Designing an antibody interface on an SPT4 homolog

The target is the transcription elongation factor SPT4 homolog from Saliceae, a protein whose family partners with SPT5 during transcription. The site poses a mixed chemical problem. A helix presents large aromatic rings next to several positively charged arginines, strands beside it offer small and greasy side chains, and a nearby loop adds prolines and a lysine. A binder must therefore cover oily surface without burying charge that has no partner, and it must meet the positive charge without giving up too much oily contact.

The binder is an antibody Fv, made of a heavy and a light chain. Numbering runs sequentially along each chain as shown, so it does not follow the usual antibody schemes.

Target sequence: MGSAAAQIPTSFGHELRACLRCRLVKTYDQFRESGCENCPFFKMDEDHERVVDCTTPNFTGIISVMDPSRSWAARWLRIGRFVPGCYTLAVSEALPEDLQNLCEDERVPYIPPKRV

Starting binder, heavy and light chains: VH: EVQLLESGGGLEQPGGSLRLSCVVSGFTFSDGMHNWVRQAPGKGLEWVAIIDYDGSSIYHADSVKGRFTISRDDSKNTLFLQMNNLRAEDTAVYYCTTFLYDIGLGLIDFWGQGTLVTVSS VL: DIVMTQSPLSLPVSPGEPASISCRSTQSLFLDGLNFLDWYLQKPGQSPQLLIYLASNRYSGVPDRFSGSGSGTYFTLKISRVEAEDFGVYYCVQFVTPERTFGQGTKLEIK

The two are predicted to dock like this:
């Protein structure tokens, strides 16, 4: 069956951040504790600088997806291949270039946000 | 510049066939979910068919199921609608439309100008 | 089979006045915390253009006089002050399923 679910934010009143690659939403503390479940290669756990570099507080909207591989909503939103969890609809920043290079080195897809 | 250019419309008899084409440019063809939507003269919009961005899922409206087939040729950036066993109620302008989700801009939506299909004796 | 029903089907309004259009679905469009309902405007002789996606998000370039609201099976599009460029036919459409089912349309026309 599918991958283990990502952590769910413990409160929406805490500092929420979105992963710049996969759009997973968790609190800063959750990213600091165990990183991004879709992006273990970022190695955010116990690394403040990595959390700040790989995530953003500047995002719009949240969707909770329990079965992304079987959800038409998840297909429309391009999160159908990620683990169950909470995701943002959009981020306003791109992943820093050195971390984009890391994605290439790890042979994982990264599609930067398009600009007007 | 994004463009969706439909062609292949025209006049046909009931029971006949037509093949519509939509050439897509200005964005990566595999980033979009591609649709046909039709509009009969003086009527509203009716969804006809969808093919997802990797071709793995295809759906047709009940009104056309078994008669129409959506397909794609990624090497030519072209979406198709094969229309068989045409009926008078298939008379409509057929729009090619693409739904694209960008992680920074959100939903992006493109429509062609449409191609007219007329089915009459 | 989801059926989308719009009301009213014709809405005469003078420029400067507010307008409100409703859309009902026979099944909930709420999934995973979002409502999978879009609003389109089709001006005479033009292809449809997206106004609102996921019930309440304005599409790029859409003026803030347009707003969407609602949840589940009942949704509303509001125009706070109608302008000349707003006349045309408005459609709601669901996409919680692959069948992107449209409502019948609401013609916004000059009173």
């Amino acid at each position: 069956m599918g991958s283990a679910a990502a952590q769910i934010p413990t409160s929406f009143g805490h500092e929420l951040r979105a992963c710049l690659r996969c759009r997973l939403v968790k609190t800063y503390d959750q990213f600091r504790e165990s990183g991004c479940e879709n992006c273990p290669f970022f190695k955010m756990d116990e690394d403040h600088e990595r959390v700040v570099d790989c995530t953003t507080p500047n995002f719009t909207g949240i969707i909770s997806v329990m079965d992304p591989s079987r959800s038409w909503a998840a297909r429309w939103l391009r999160i159908g291949r990620f683990v169950p969890g909470c995701y943002t609809l959009a981020v306003s920043e791109a992943l820093p270039e050195d971390l984009q290079n890391l994605c290439e080195d790890e042979r994982v897809p990264y599609i930067p946000p398009k600009r007007v | 510049e994004v463009q969706l250019l439909e062609s292949g419309g025209g006049l046909e008899q009931p029971g006949g066939s037509l093949r519509l084409s939509c050439v897509v440019s200005g964005f990566t063809f595999s980033d979009g979910m591609h649709n046909w939507v039709r509009q009969a003269p003086g009527k509203g919009l009716e969804w006809v068919a969808i093919i997802d961005y990797d071709g793995s899922s295809i759906y047709h409206a009940d009104s056309v199921k078994g008669r129409f087939t959506i397909s794609r040729d990624d090497s030519k950036n072209t979406l198709f609608l094969q229309m068989n066993n045409l009926r008078a109620e298939d008379t409509a302008v057929y729009y090619c439309t693409t739904f694209l989700y960008d992680i920074g801009l959100g939903l992006i939506d493109f429509w062609g100008q449409g191609t007219l299909v007329t089915v009459s004796s | 089979d989801i059926v989308m029903t719009q009301s009213p089907l014709s809405l005469p309004v003078s420029p400067g006045e507010p307008a409100s259009i409703s859309c009902r679905s026979t099944q909930s469009l709420f999934l995973d915390g979002l409502n999978f309902l879009d609003w389109y405007l089709q001006k005479p002789g033009q292809s449809p253009q997206l106004l609102i996606y996921l019930a309440s998000n304005r599409y790029s370039g859409v003026p803030d006089r347009f707003s969407g609201s609602g949840s589940g099976t009942y949704f509303t599009l509001k125009i706070s002050r109608v302008e000349a460029e707003d006349f045309g036919v408005y459609y709601c459409v669901q996409f919680v399923t692959p069948e992107r089912t449209f409502g019948q349309g609401t013609k916004l026309e000059i009173k």

Structures and binding outcomes here are all computed; plausible as they may be, none has been measured. Each step below is compared with the running best, which changes only when a step improves on it.

The first step makes two heavy-chain substitutions, S57T/Y101E, and the pair is predicted to bind more weakly, so the starting design stays. Heavy Tyr101, in the third heavy loop, packs on target Arg23, Leu77, Arg78 and Leu89, and its side chain hydrogen-bonds to the backbone of Leu89. Heavy Ser57, in the second loop, makes only slight contact with Trp72 and Arg75. Neither new residue is placed confidently. A likely reason is that a charged Glu cannot replace greasy packing against the leucines, though the two substitutions are not separated.

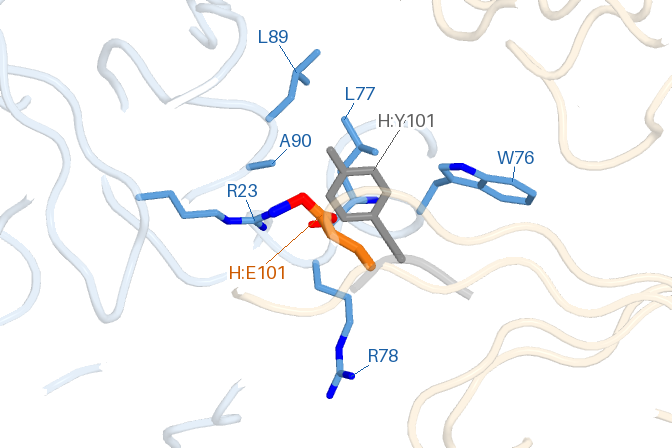
Close-up of heavy Y101E, with the old side chain in gray, the new one in orange and target residues including Arg23, Leu77, Arg78 and Leu89 in blue. Only one of the repeated predictions is pictured each time, with dashes for its possible hydrogen bonds; the discussion ignores those that don't recur across predictions.

Next comes heavy G106R, which is inferior by the score and is not kept. Gly106 sits in the third heavy loop and has no steady contact with the target. The Arg that replaces it has no reliable position either, so the contacts explain little. Perhaps a large positive side chain is simply unwelcome beside a surface already rich in positive charge.

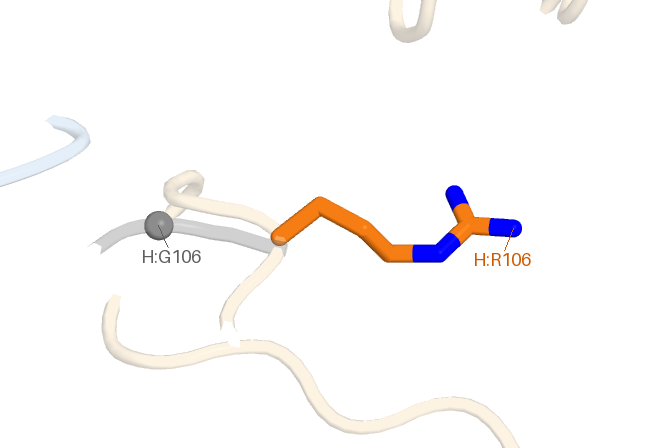
Close-up of heavy G106R, laid onto the earlier design's pose, with no target residue close enough to be drawn.

The following step is heavy Y59R. It too is predicted to bind more weakly, and Tyr59 remains. This residue, in the second heavy loop, packs its ring on target Trp72, and the model cannot place the Arg with confidence. The probable cost is the loss of an aromatic partner for the tryptophan.

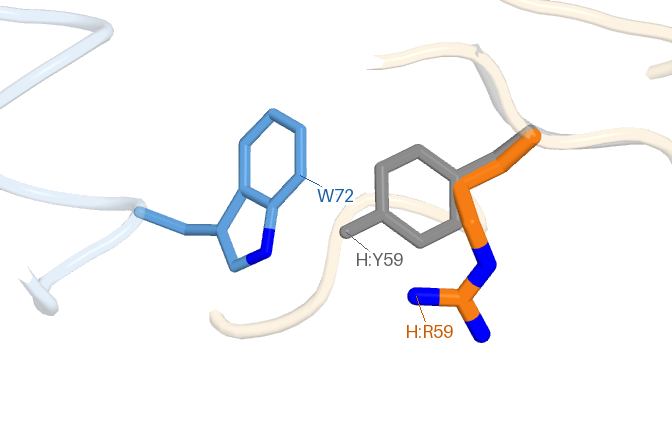
Close-up of heavy Y59R, laid onto the earlier design's pose, with target Trp72.

Attention moves to the first light loop with L31E/D32F. This pair is predicted to bind far more tightly and becomes the running best. Before, light Leu31 only grazes target Ser71 and Ala73, while Asp32 packs on Ile63 and shares a backbone-to-backbone hydrogen bond with Ser64. Afterwards Glu31 hydrogen-bonds to Ser71, and Phe32 packs on Ile63, Val65, Ala73 and Ala74. An aromatic side chain plausibly suits this greasy patch better than a charged one, but the step does not show how the gain divides between the two.

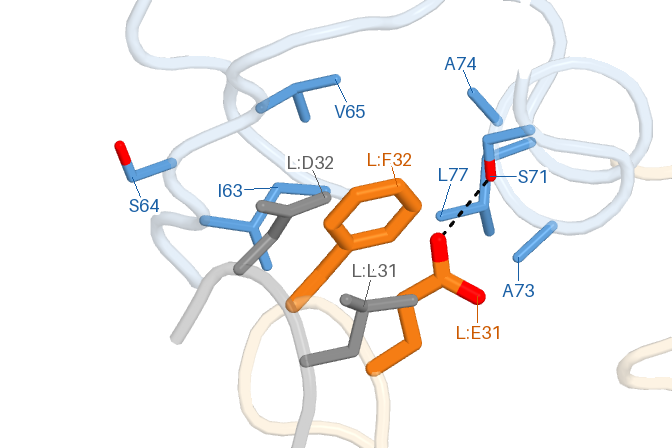
Close-up of light L31E/D32F, with target residues including Ile63, Val65, Ser71, Ala73 and Ala74.

Heavy D54L is inferior by the score, so Asp54 is retained. Asp54, in the second heavy loop, forms a salt bridge with target Arg81. Leu54 still packs on that arginine but cannot pair with its charge, which is the likeliest reason for the loss. Elsewhere, heavy Asp31 loses a salt bridge with Lys114 and heavy Ser56 a hydrogen bond to Arg81, while heavy Tyr53 gains packing on Arg75.

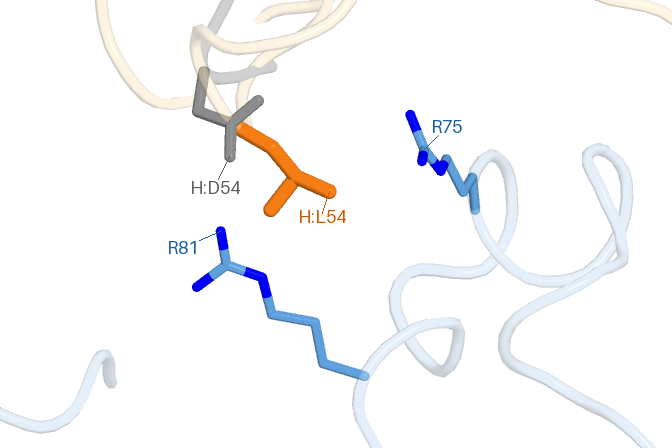
Close-up of heavy D54L, with target Arg75 and Arg81.

With light F32Y, the new aromatic residue gains a hydroxyl group. The variant is predicted to bind more weakly, and Phe32 stays. This is a useful puzzle, because Tyr32 keeps every packing contact of Phe32 and adds both packing and a hydrogen bond to target Ser71. The contacts do not explain the result, and they warn against judging a design by counting hydrogen bonds.

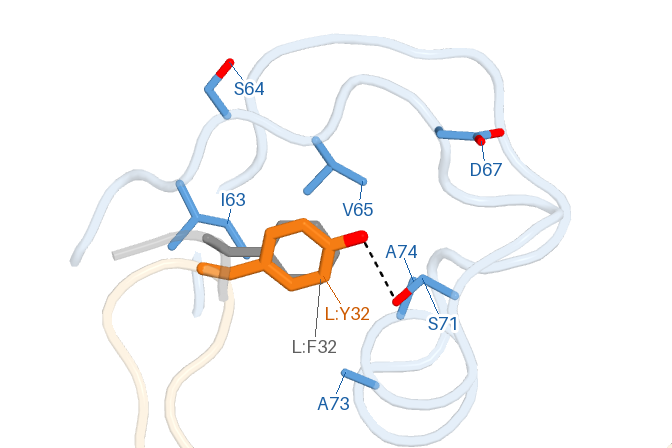
Close-up of light F32Y, with target residues including Ile63, Val65, Ser71, Ala73 and Ala74.

Light F95H is superior by the score and is carried forward. Position 95 lies in the third light loop, where Phe packs on target Trp76, and His does the same. The only other listed change is a loss, that of heavy Met33 packing on Arg75, so the contacts leave the gain unexplained. One possibility is that a smaller, more polar ring suits the edge of this contact.

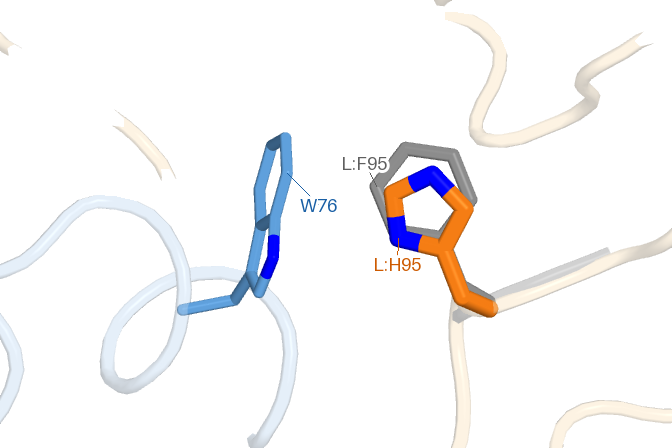
Close-up of light F95H, with target Trp76.

Two light-chain substitutions follow, F36T/P98K, and together they are predicted to bind far more weakly; neither is kept. Phe36 packs on target Ala73 and Leu77, whereas Thr36 only just reaches Ala73. Pro98 packs on Trp72, and Lys98 hardly touches it. The whole pose also shifts, with heavy Asp54 and Ser56 losing their polar contacts to Arg81. Loss of greasy surface at both positions is a reasonable explanation, but the blame cannot be divided.

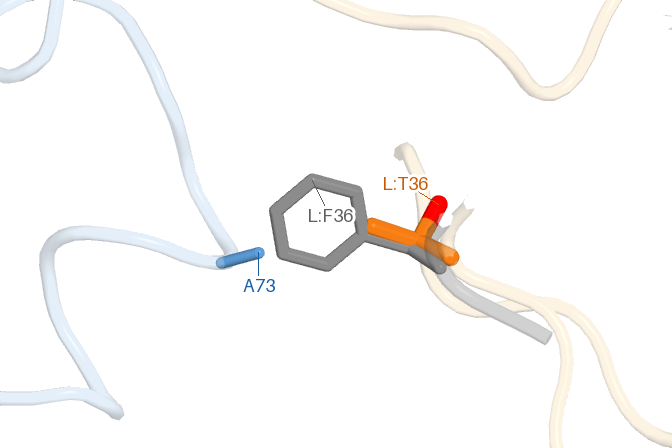
Close-up of light F36T, with the old binder laid onto the new pose, and target Ala73.

Heavy Y101V returns to a position seen in the first step. This time the design is predicted to bind more tightly and becomes the running best. Tyr101 packs on target Trp76 and Leu77, and its side chain hydrogen-bonds to the backbone of Leu89. Val101 gives up the Leu77 packing and that hydrogen bond, but it keeps its packing on Trp76 and its own backbone's hydrogen bond to Arg78. Meanwhile heavy Asp54 gains a salt bridge with Arg75, and heavy Leu100 packs on Ile111. A small greasy side chain may let the neighboring residues settle better.

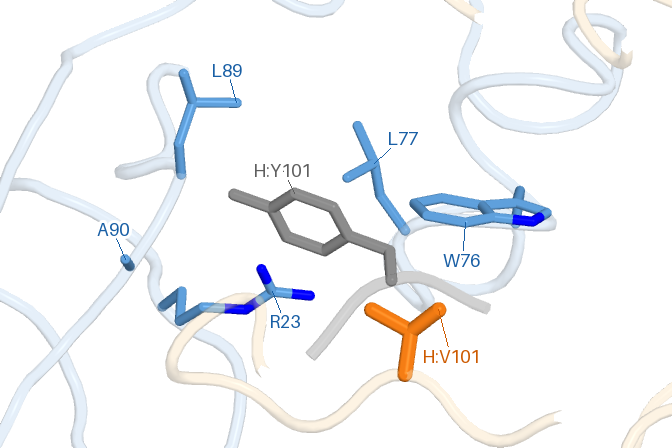
Close-up of heavy Y101V, with target residues including Trp76, Leu77 and Leu89.

Heavy Y59I/L100P is inferior by a wide margin, so both original residues stay. Tyr59 packs on target Trp72 and Leu100 on Ile111; neither replacement is placed confidently. Ile keeps the greasiness at position 59 but loses the ring, which may matter opposite a tryptophan. The share due to Pro100 is unknown.

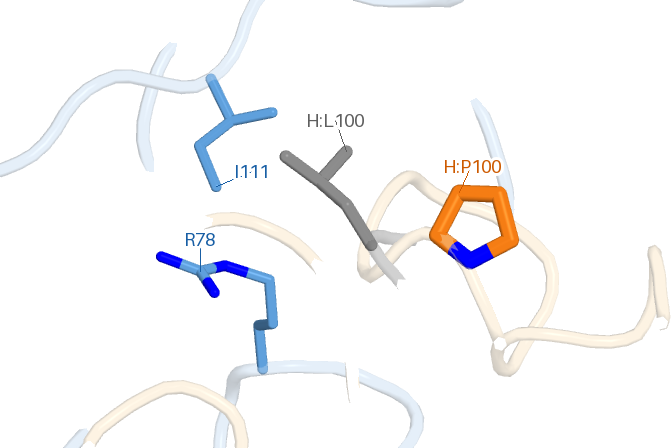
Close-up of heavy L100P, with target Arg78 and Ile111.

The next step joins the chains: heavy D102S with light F32D. The prediction is much weaker binding, and the running best is unchanged. Heavy Asp102 packs on target Ile111, Pro112 and Pro113, and its side chain hydrogen-bonds to the backbone of Lys114. Light Phe32 covers Ile63, Val65, Ser71, Ala73 and Ala74. Neither new side chain has a dependable position. Putting Asp back at light 32 probably sacrifices greasy cover, but the heavy-chain change may contribute as well.

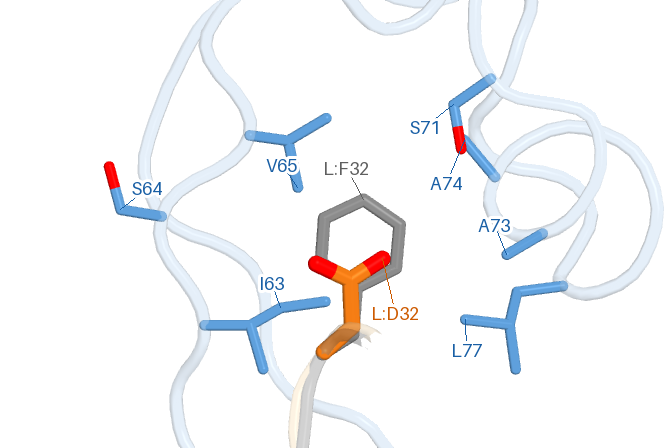
Close-up of light F32D, laid onto the earlier design's pose, with target residues including Ile63, Val65, Ala73 and Ala74.

Heavy L100W tests a much larger side chain, and it is predicted to bind far more weakly. Leu100 remains. Its packing on target Ile111 disappears, and Trp100 makes only glancing contact with Trp76 and Arg78. Heavy Asp52 loses packing on Trp72, Asp54 its salt bridge with Arg75, and Asp102 its packing on Ile111. The bulk of Trp is the probable cause of this disturbance.

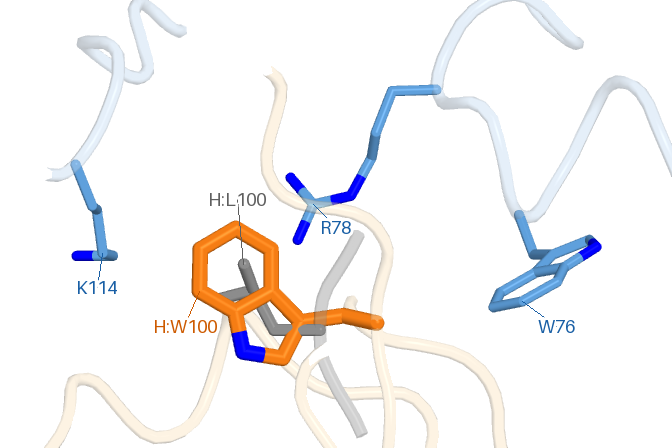
Close-up of heavy L100W, with the old binder laid onto the new pose, and target Trp76, Arg78 and Lys114.

At the same position, heavy L100E is also inferior by the score, and it is set aside. Glu100 gains a salt bridge with target Arg78, yet packing on Ile111 is lost from both positions 100 and 102, and heavy Tyr53 loses its contacts with Trp76. New contacts appear at heavy Met33, Phe99 and Val101. The new charge pair apparently does not repay the lost greasy contact.

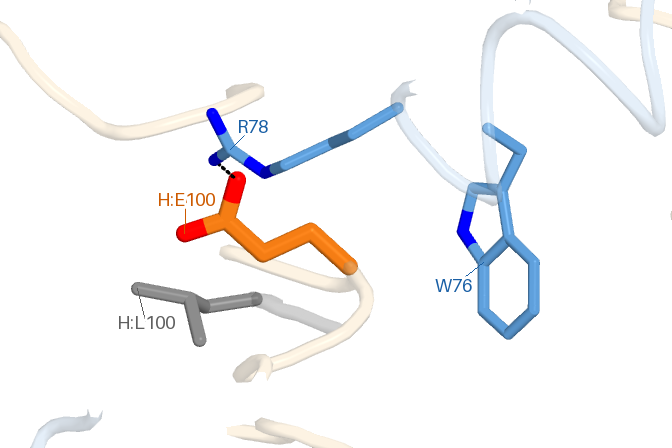
Close-up of heavy L100E, with the old binder laid onto the new pose, and target Trp76 and Arg78.

Light F36W exchanges one aromatic residue for a larger one, and the predicted binding is far weaker. Phe36 is kept. Trp36 still packs on target Ala73 and Trp76 and even adds Leu77, but heavy Tyr53 loses packing on Trp76, and heavy Leu100 and Asp102 both lose Ile111. The extra size probably pushes the rest of the interface out of place.

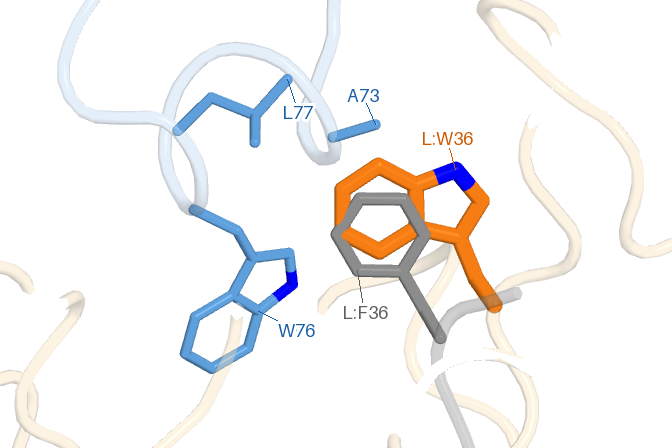
Close-up of light F36W, with target Ala73, Trp76 and Leu77.

Heavy Y53F with light P98I is predicted to bind far more weakly, and both substitutions are dropped. The side chain of heavy Tyr53 hydrogen-bonds to the backbone of target Trp76 and packs on Trp76 and Arg78; Phe53 keeps only the Arg78 packing. Light Ile98 still packs on Trp72, as Pro98 does. Losing the tyrosine's hydroxyl is a plausible cause, though the pairing leaves this open.

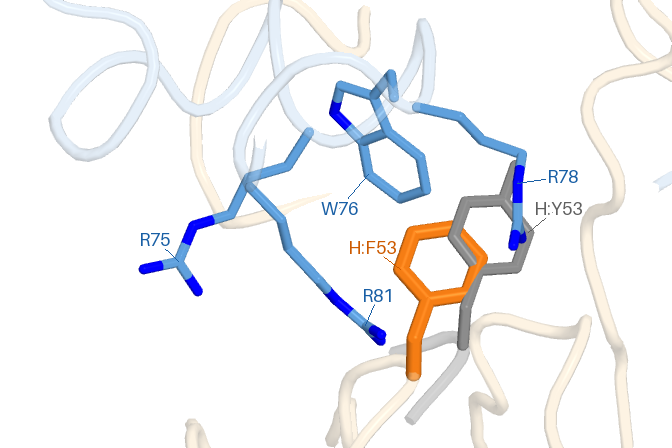
Close-up of heavy Y53F, with target Arg75, Trp76, Arg78 and Arg81.

Heavy D31Q scores about the same as the running best, which therefore stands. Asp31, in the first heavy loop, hydrogen-bonds through its backbone to target Arg78 and packs on Ile111, and Gln31 does both. Since the hydrogen bond comes from the backbone, the change of side chain may matter little.

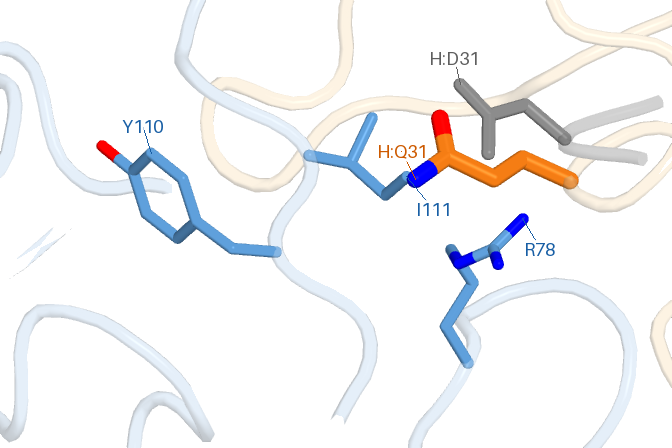
Close-up of heavy D31Q, with target Arg78, Tyr110 and Ile111.

Heavy I103A is likewise predicted to make no real difference, and Ile103 stays. Ala103 loses packing on target Arg23, Val91 and Pro112, but it keeps Pro113 and the backbone-to-backbone hydrogen bonds with Val91 and Ile111. Those retained bonds may carry most of this position's value.

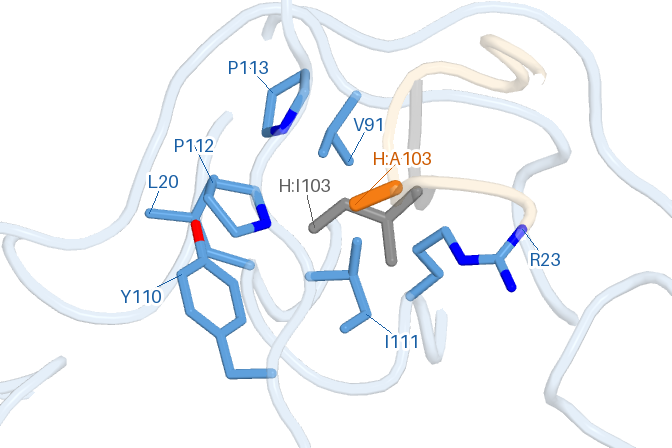
Close-up of heavy I103A, with target residues including Arg23, Val91, Ile111, Pro112 and Pro113.

The best design overall carries light L31E/D32F, light F95H and heavy Y101V, and it is predicted to bind far more tightly than the starting binder.

Final binder, heavy and light chains: VH: EVQLLESGGGLEQPGGSLRLSCVVSGFTFSDGMHNWVRQAPGKGLEWVAIIDYDGSSIYHADSVKGRFTISRDDSKNTLFLQMNNLRAEDTAVYYCTTFLVDIGLGLIDFWGQGTLVTVSS VL: DIVMTQSPLSLPVSPGEPASISCRSTQSLFEFGLNFLDWYLQKPGQSPQLLIYLASNRYSGVPDRFSGSGSGTYFTLKISRVEAEDFGVYYCVQHVTPERTFGQGTKLEIK

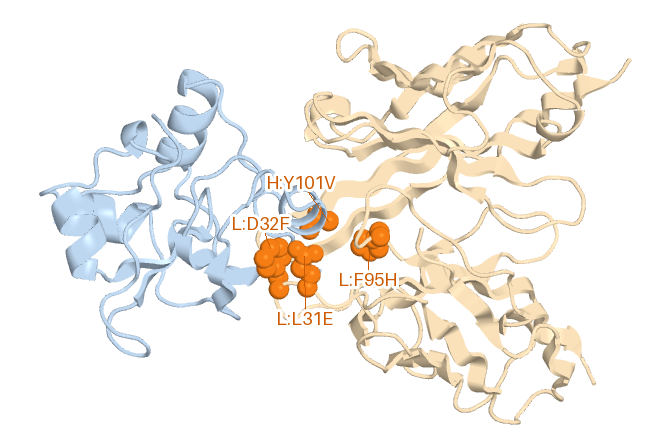
The whole final complex, with the target in pale blue, the binder in pale orange and the side chains that differ from the start as orange spheres.

What does this target want from a binder? The predictions favor a greasy aromatic at light 32, over the patch of Ile63, Val65, Ala73 and Ala74; Phe does better than Tyr, and Asp appears only in weaker pairings. Light 36 favors Phe: Trp is worse alone, and Thr is worse in a pair. Light 95 favors His over Phe against Trp76. Heavy 59 favors Tyr facing Trp72, with Arg worse alone and Ile worse in a pair. Heavy 100 favors Leu against Ile111, since Trp and Glu both fall short alone and Pro does so in a pair. Heavy 101 favors a small greasy Val over Tyr, while Glu there is worse in a pair.

Charge helps where it has a partner: heavy Asp54 meets Arg75 and Arg81, and Leu is a poor substitute. Heavy Asp102 and Tyr53 look worth keeping, but they are tested only in pairs, as is light Pro98. Heavy 31 and 103 tolerate the changes tried. The predictions advise against Arg at heavy 59 or 106, against oversized rings at heavy 100 or light 36, and against trading greasy contact for a new salt bridge at heavy 100.